The target is a STAS domain-containing protein from Rhodobacterales.

Target sequence (its residues carry no prefix): MTEPLVLQPKLDLPAAAPLAEALRGRLDGDVVLDGSQVTQIGALCLQVLLSAATSLRSKGHAMSLTNLSDKVVEQLAQMGFSPETLAEGRG

Starting antibody Fv (heavy chain H: and light chain L:, each numbered sequentially): VH: QVELVQSGAEVKKPGESLKISCKGSGYNSRGFKFGWVRQAPGKGLEWMGIILLAPSFIRYSPSFQGQVTISADKSISTAYLQWSSLKASDTAMYYCATSRSYRAVFRYWGQGTLVTVSS VL: DIALTQPASVSGSPGQSITISCTGTSSDIGGYNFVSWYQQHPGKAPKLMIYDVSDRASGVSNRFSGSKSGNTASLTISGLQAEDEADYYCSSQANSGYTYVFGGGTKLTVL

Modelled complex:
Amino acid sequence: MTEPLVLQPKLDLPAAAPLAEALRGRLDGDVVLDGSQVTQIGALCLQVLLSAATSLRSKGHAMSLTNLSDKVVEQLAQMGFSPETLAEGRG
Amino acid sequence: QVELVQSGAEVKKPGESLKISCKGSGYNSRGFKFGWVRQAPGKGLEWMGIILLAPSFIRYSPSFQGQVTISADKSISTAYLQWSSLKASDTAMYYCATSRSYRAVFRYWGQGTLVTVSS
Amino acid sequence: DIALTQPASVSGSPGQSITISCTGTSSDIGGYNFVSWYQQHPGKAPKLMIYDVSDRASGVSNRFSGSKSGNTASLTISGLQAEDEADYYCSSQANSGYTYVFGGGTKLTVL
Repeated sequence: MTEPLVLQPKLDLPAAAPLAEALRGRLDGDVVLDGSQVTQIGALCLQVLLSAATSLRSKGHAMSLTNLSDKVVEQLAQMGFSPETLAEGRG
Repeated sequence: QVELVQSGAEVKKPGESLKISCKGSGYNSRGFKFGWVRQAPGKGLEWMGIILLAPSFIRYSPSFQGQVTISADKSISTAYLQWSSLKASDTAMYYCATSRSYRAVFRYWGQGTLVTVSS
Repeated sequence: DIALTQPASVSGSPGQSITISCTGTSSDIGGYNFVSWYQQHPGKAPKLMIYDVSDRASGVSNRFSGSKSGNTASLTISGLQAEDEADYYCSSQANSGYTYVFGGGTKLTVL
């Protein structure tokens, strides 16, 4: 059982390094991401999430992206992803 | 599309155990969360807790923590609600509800399971 | 103790508009944009009408609209019809994301 990682509101360019660092400590188990505060997702943070999902999948672990607003889901769709495909590490 | 089918009505006596089920179909349930909601006769809706199927994650309402057990069988897309010792005050309609795990809402609802506990 | 407060009942005549309020705290309605509204007819399961404060669920009439200001959310039903007579429940995410709360419910009567 994994305690959720609460994502920052703005997942823009400056957020990418902190996000990567937060995920790095969680790659040895399942990850639940709490997106309840997220207002925007930029391409670099998307790539960080995708890389983490791919790494987790290769280790037999799952990622789940939860509590997203429709606005954020639409942002992902504009970049070619659904929450499910991002969480699976498939682009 | 998404469909939830709950187990049938139950008539029990105080002190008996019970496990009721909620089977999801019509989509890959791996990306869904299941919630349990109680409605006592003539009363409102009370959220009891949720479970994610992948990864496995459970959160209970404080009012129901320690009172019930929520579990799931991922291989058959089924969530469970269970009591070790029923009380008369457990008499209620129990709904399961689900949505994609990335939503903060319950979009699809089962038909309900009526549980009656009386001497 | 995180119950959302709704009026016990509201009423209106066919064709009128009514509003049902739902008041919580900064830990739920005020802190998240995840307010939902459910309609429940007697003997039936709840049906999702509004989610994310103001978004209508698929197939829900545009007569139903949602909003919030501060710690209070509102469901407005315009052009009341007899079929709108039901119990209405608000719901919100609360306390760090994975806790949900319901309001006590409002019985809408269409006279």

Every structure and every effect on binding described here is a computational prediction, not a measurement.

The first mutant, L:Y32H, is expected to reduce affinity sharply. In the starting design, this CDR-L1 tyrosine rests against S36 in a target loop. With the smaller, more polar histidine, the antibody cannot be placed reliably on the target, so the loss cannot be traced to particular contacts. The starting sequence remains the working design.

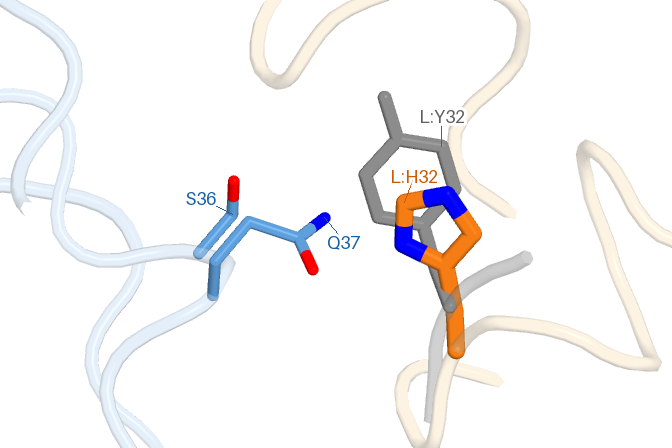
L:Y32H laid onto the earlier design's pose near S36 and Q37, with the old side chain gray, the new one orange and target residues blue. Here and below, any dashes link polar atoms that lie close in one sampled model; the discussion ignores those that don't recur across predictions.

H:Y102I is far inferior by the score and is also dropped. The CDR-H3 tyrosine forms backbone-to-backbone hydrogen bonds with N67 and L68 and lies against L68, V73, P83 and E84. Isoleucine, which branches close to the main chain, may disturb that pairing, although the modelled complex is too uncertain to confirm this.

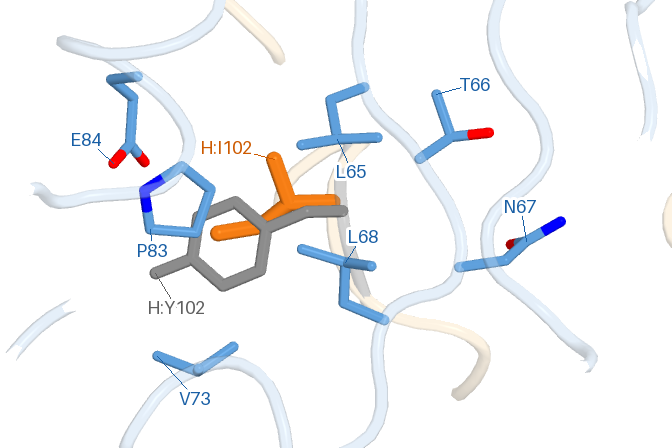
H:Y102I with L65 to L68, V73, P83 and E84.

A large gain in affinity is expected from H:P55T, which enters the working design. The CDR-H2 proline sits against D30 and the strand residues V32, A62 and S64. Threonine keeps these contacts, adds M63 and hydrogen-bonds to S64, while L:Y51 loses its packing against D70. The benefit plausibly comes from a compact side chain that fits the same surface and supplies a hydroxyl, which proline lacks.

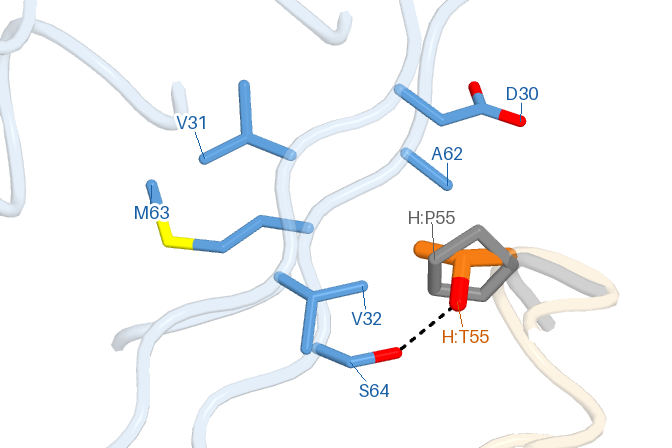
H:P55T with D30 to V32 and A62 to S64.

H:S101V, in CDR-H3, is superior by the score and is carried forward. Serine only grazes L65, T66 and N67, and valine does little more, adding a faint contact with S64. The contacts do not explain the gain, though valine's preference for an extended backbone might steady the loop beside H:Y102.

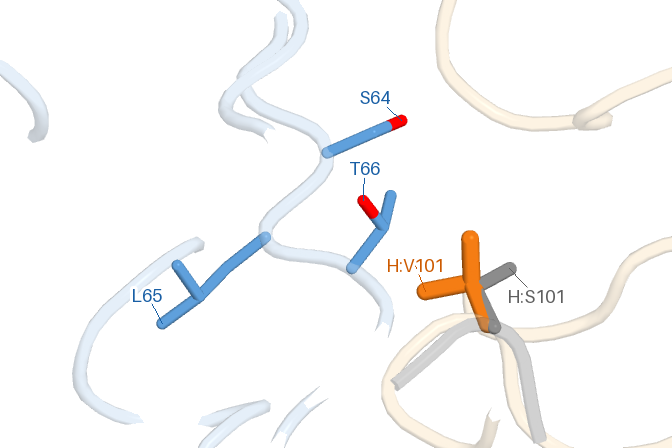
H:S101V beside S64, L65 and T66.

The mutant H:A54R is expected to reduce affinity, so alanine stays. This CDR-H2 alanine makes only glancing contact with D30, A62 and S64, whereas arginine lies against A62 and hydrogen-bonds to the M63 backbone, and L:F34 gains contact with S69. These additions do not account for the loss, which may reflect the cost of confining a long, charged side chain.

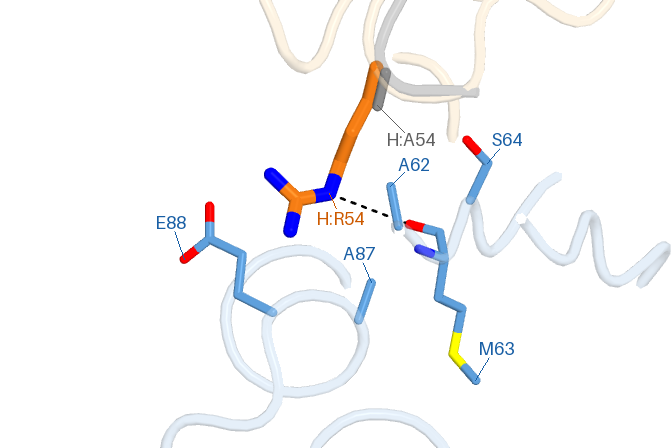
H:A54R with A62 to S64, A87 and E88.

With H:Y102M, predicted affinity falls steeply, and the edit is set aside. Methionine retains the backbone bond to L68 but not that to N67, and of tyrosine's packing partners it keeps only P83. H:V101 gains a backbone bond to N67 and H:R30 a salt bridge to E88, but H:T55 loses its hold on M63 and S64. The flexible replacement thus seems to unsettle the interface beyond its own site.

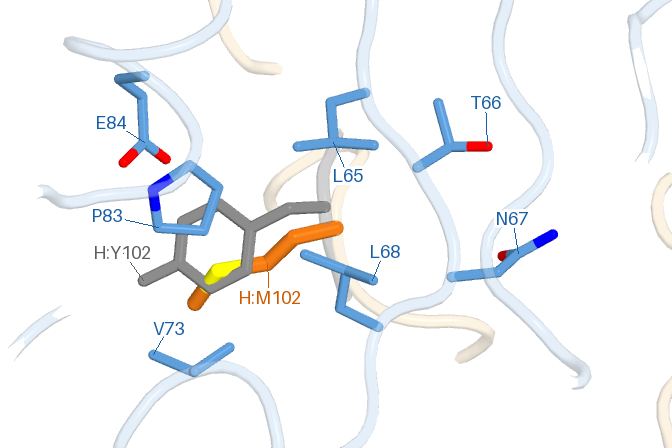
H:Y102M among L65 to L68, V73, P83 and E84.

L:Q93N leaves expected affinity essentially unchanged and is not adopted. The CDR-L3 glutamine brushes S36 and N67, and the shorter asparagine has no persistent contact with the target. The amide apparently contributes little that shortening could remove.

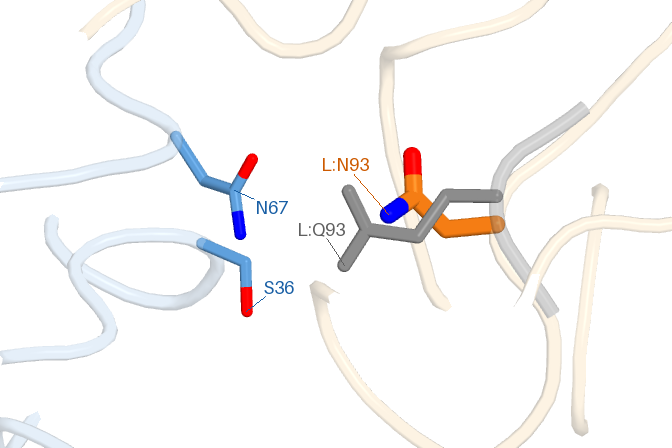
L:Q93N near S36 and N67.

By the score, L:Y98F is on a par with the working design, which keeps its tyrosine. Both CDR-L3 rings cover P4, V32, D34 and T66, but phenylalanine cannot make the hydrogen bond to T66. Elsewhere, L:Q93 gains a hydrogen bond to N67 and H:F57 loses contact with M1. The hydroxyl appears dispensable as long as the ring remains.

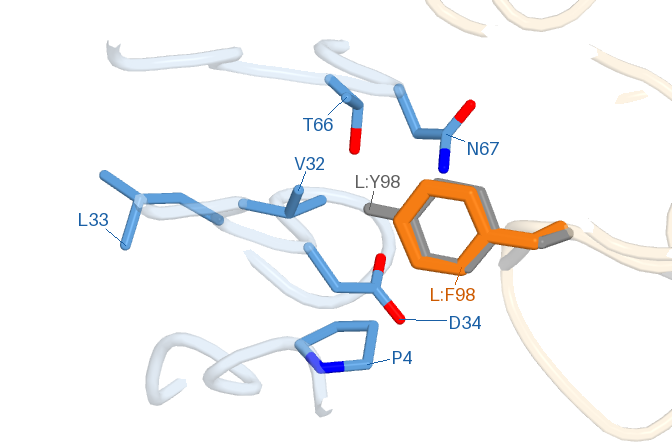
L:Y98F with P4, V32 to D34, T66 and N67.

H:T55N is inferior by the score, and threonine is retained. Asparagine still hydrogen-bonds to S64 and touches D30, but gives up the packing against V32, A62, M63 and S64. H:L52 also parts from V32, while L:Y51 gains a hydrogen bond to D70. Threonine's advantage therefore probably depends on its close fit to the strands, and a bond to S64 is not sufficient.

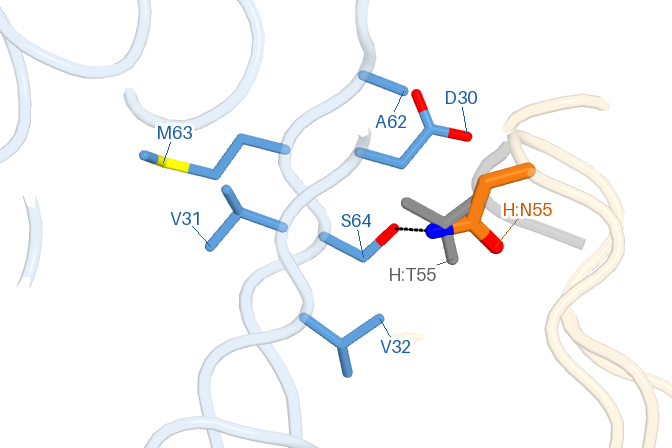
H:T55N beside D30 to V32 and A62 to S64.

No appreciable change in affinity is expected from H:R100K, and arginine stays. Either residue forms a salt bridge from CDR-H3 to the helical E84, suggesting that the positive charge matters more than the group that carries it.

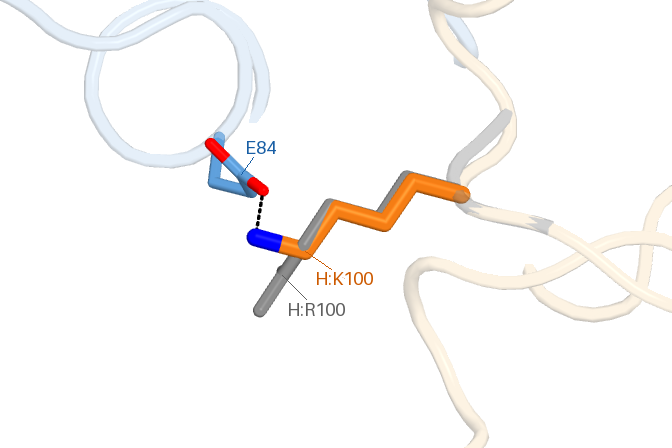
H:R100K with target residue E84.

L:Q93L is expected to enhance affinity and joins the working design. Where glutamine only skimmed S36 and N67, leucine settles against N67. CDR-L1 also engages more fully, with the L:G31 backbone hydrogen-bonding to Q37 and L:F34 gaining contact with N67 and S69. A nonpolar side chain may seat the light chain on these target loops better than either amide does.

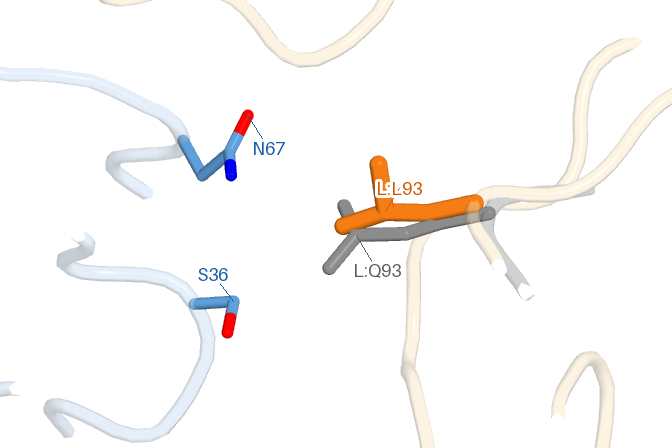
L:Q93L beside S36 and N67.

The CDR-L2 mutant L:A57P is equivalent by the score and is not kept. Neither alanine nor proline makes lasting contact with the target, and the more rigid residue seems to be tolerated without benefit.

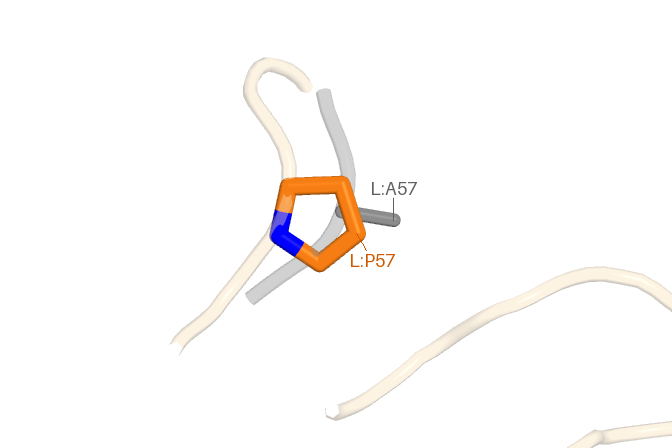
L:A57P, with no target residue close enough to draw.

H:V105N likewise has little effect on predicted affinity, so valine remains. Although the position belongs to CDR-H3, neither residue engages the target consistently, which probably explains why the change in polarity matters so little.

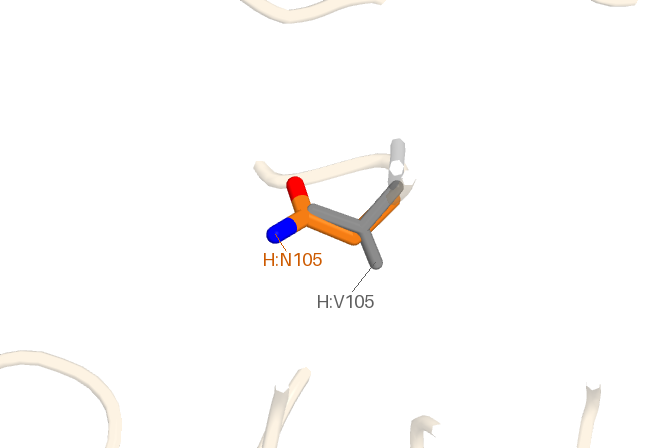
H:V105N, with no target residue within drawing range.

Expected affinity holds steady with L:S96D, which is not carried forward. Serine and aspartate in this CDR-L3 position both make marginal contact with D34. A new negative charge could repel that target aspartate, but the approach is presumably too loose to exact a penalty.

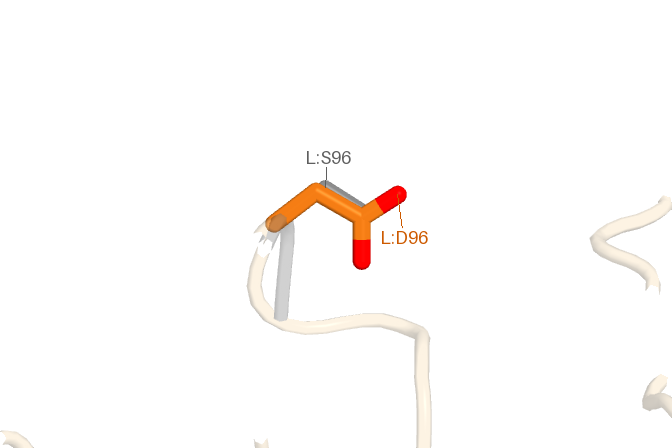
L:S96D, with no target residue near enough to be shown.

H:R103K is comparable to the working design by the score, and arginine is retained. Lysine preserves the salt bridge from CDR-H3 to the helical D70. As at E84, either basic side chain appears to serve.

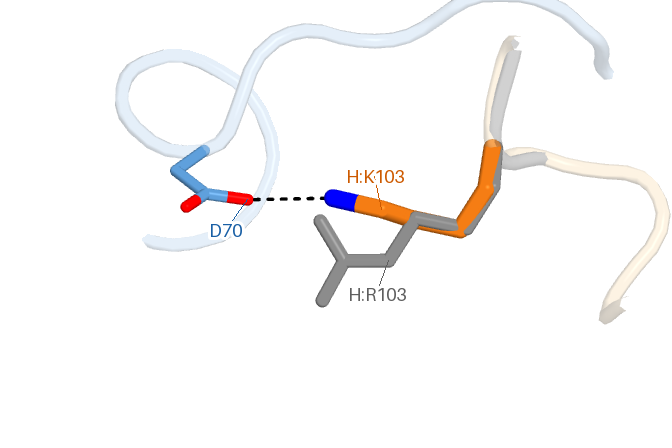
H:R103K with target residue D70.

L:Y98H is expected neither to enhance nor to reduce affinity noticeably, and tyrosine stays. In the working design, tyrosine contacts P4, V32, D34 and T66 and hydrogen-bonds to both T66 and the L33 backbone. Histidine loses V32 and the bond to L33 but keeps the rest, so a smaller ring seems adequate.

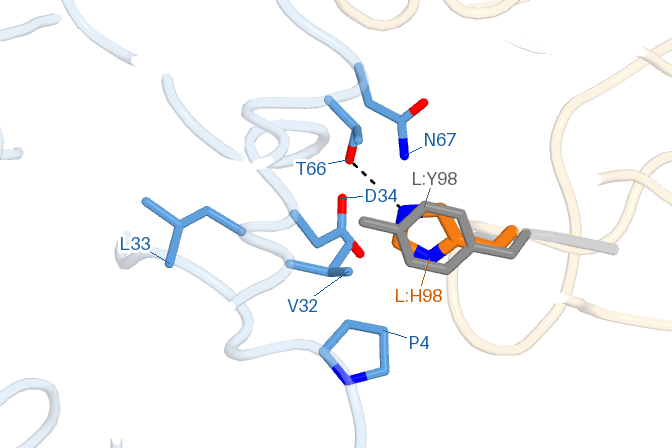
L:Y98H among P4, V32 to D34, T66 and N67.

The mutant H:Y102A is about level by the score and is not adopted. Alanine gives up packing against L68, V73 and E84 but retains P83 and the backbone bonds to both N67 and L68. H:V101 gains contact with T66 and a backbone bond to N67, while L:F34 loses N67. Set beside isoleucine and methionine, this suggests that intact backbone pairing matters more than side-chain bulk, although those edits were made on earlier working designs and the comparison is imperfect.

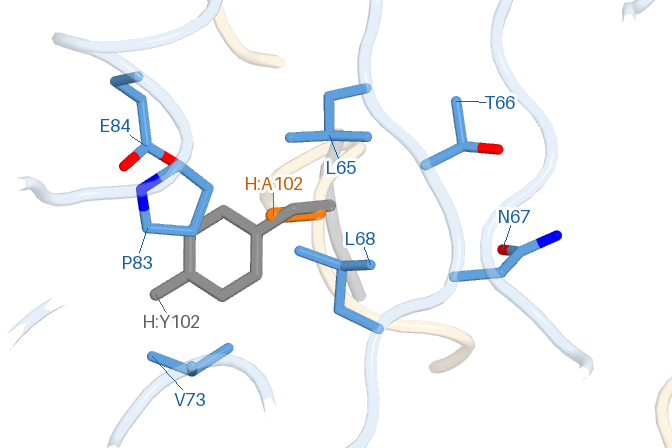
H:Y102A with L65 to L68, V73, P83 and E84.

L:Y98F, now made in the presence of L:L93, again leaves predicted affinity about the same and is not kept. Phenylalanine forfeits the hydrogen bonds to T66 and the L33 backbone while preserving contact with P4, V32, D34 and T66. This supports the inference that the hydroxyl adds little.

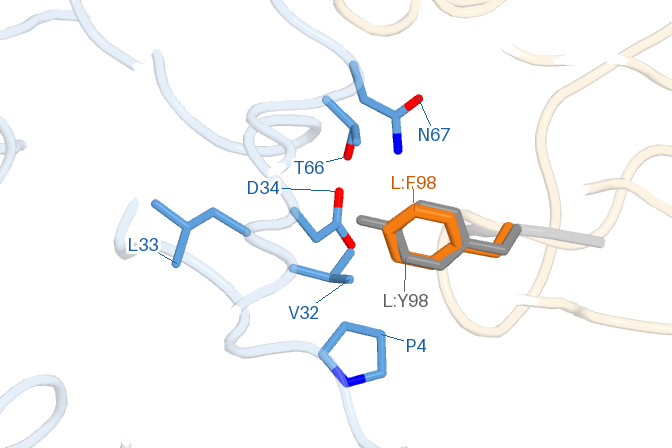
L:Y98F near P4, V32 to D34, T66 and N67.

The best design overall is H:P55T + H:S101V + L:Q93L, which is expected to have much higher affinity than the starting antibody.

Its sequence is: VH: QVELVQSGAEVKKPGESLKISCKGSGYNSRGFKFGWVRQAPGKGLEWMGIILLATSFIRYSPSFQGQVTISADKSISTAYLQWSSLKASDTAMYYCATSRVYRAVFRYWGQGTLVTVSS VL: DIALTQPASVSGSPGQSITISCTGTSSDIGGYNFVSWYQQHPGKAPKLMIYDVSDRASGVSNRFSGSKSGNTASLTISGLQAEDEADYYCSSLANSGYTYVFGGGTKLTVL

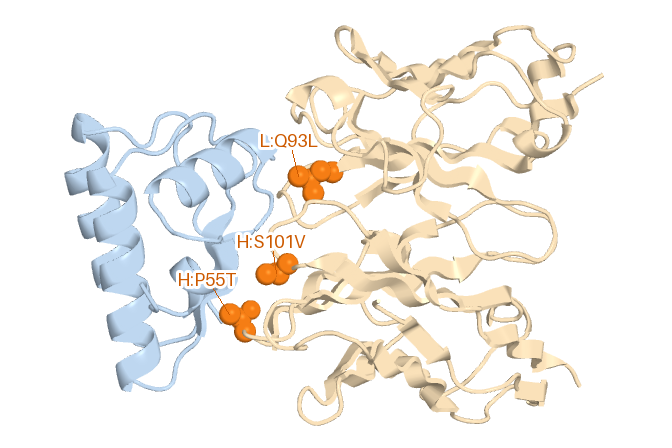
The whole final complex, with the target pale blue, the binder pale orange and side chains that differ from the start as orange spheres.

Against this target, the predictions favor a binder that fits closely on the strands around V32 and S64 and pairs its backbone with N67 and L68. On the strands, they prefer a compact residue at H:55 that both packs and hydrogen-bonds, as threonine does, supported by the hydrophobic H:L52 and H:F57. A ring at L:98 covers P4, D34 and T66, with tyrosine, phenylalanine and histidine performing alike. The backbone pairing comes from H:102, where tyrosine or alanine preserves it, and valine is preferred to serine at the adjacent H:101. Along the loops bearing S36 and N67, the favored design presents leucine at L:93 and the aromatic L:Y32 and L:F34.

Positive charges at H:59, H:100 and H:103 meet the acidic E3, E84 and D70, respectively, and lysine is predicted to serve as well as arginine at either of the latter two. The predictions argue against histidine at L:32, isoleucine or methionine at H:102, arginine at H:54 and asparagine at H:55. On the whole, they favor close fit and undisturbed backbone pairing over the addition of any single side-chain hydrogen bond.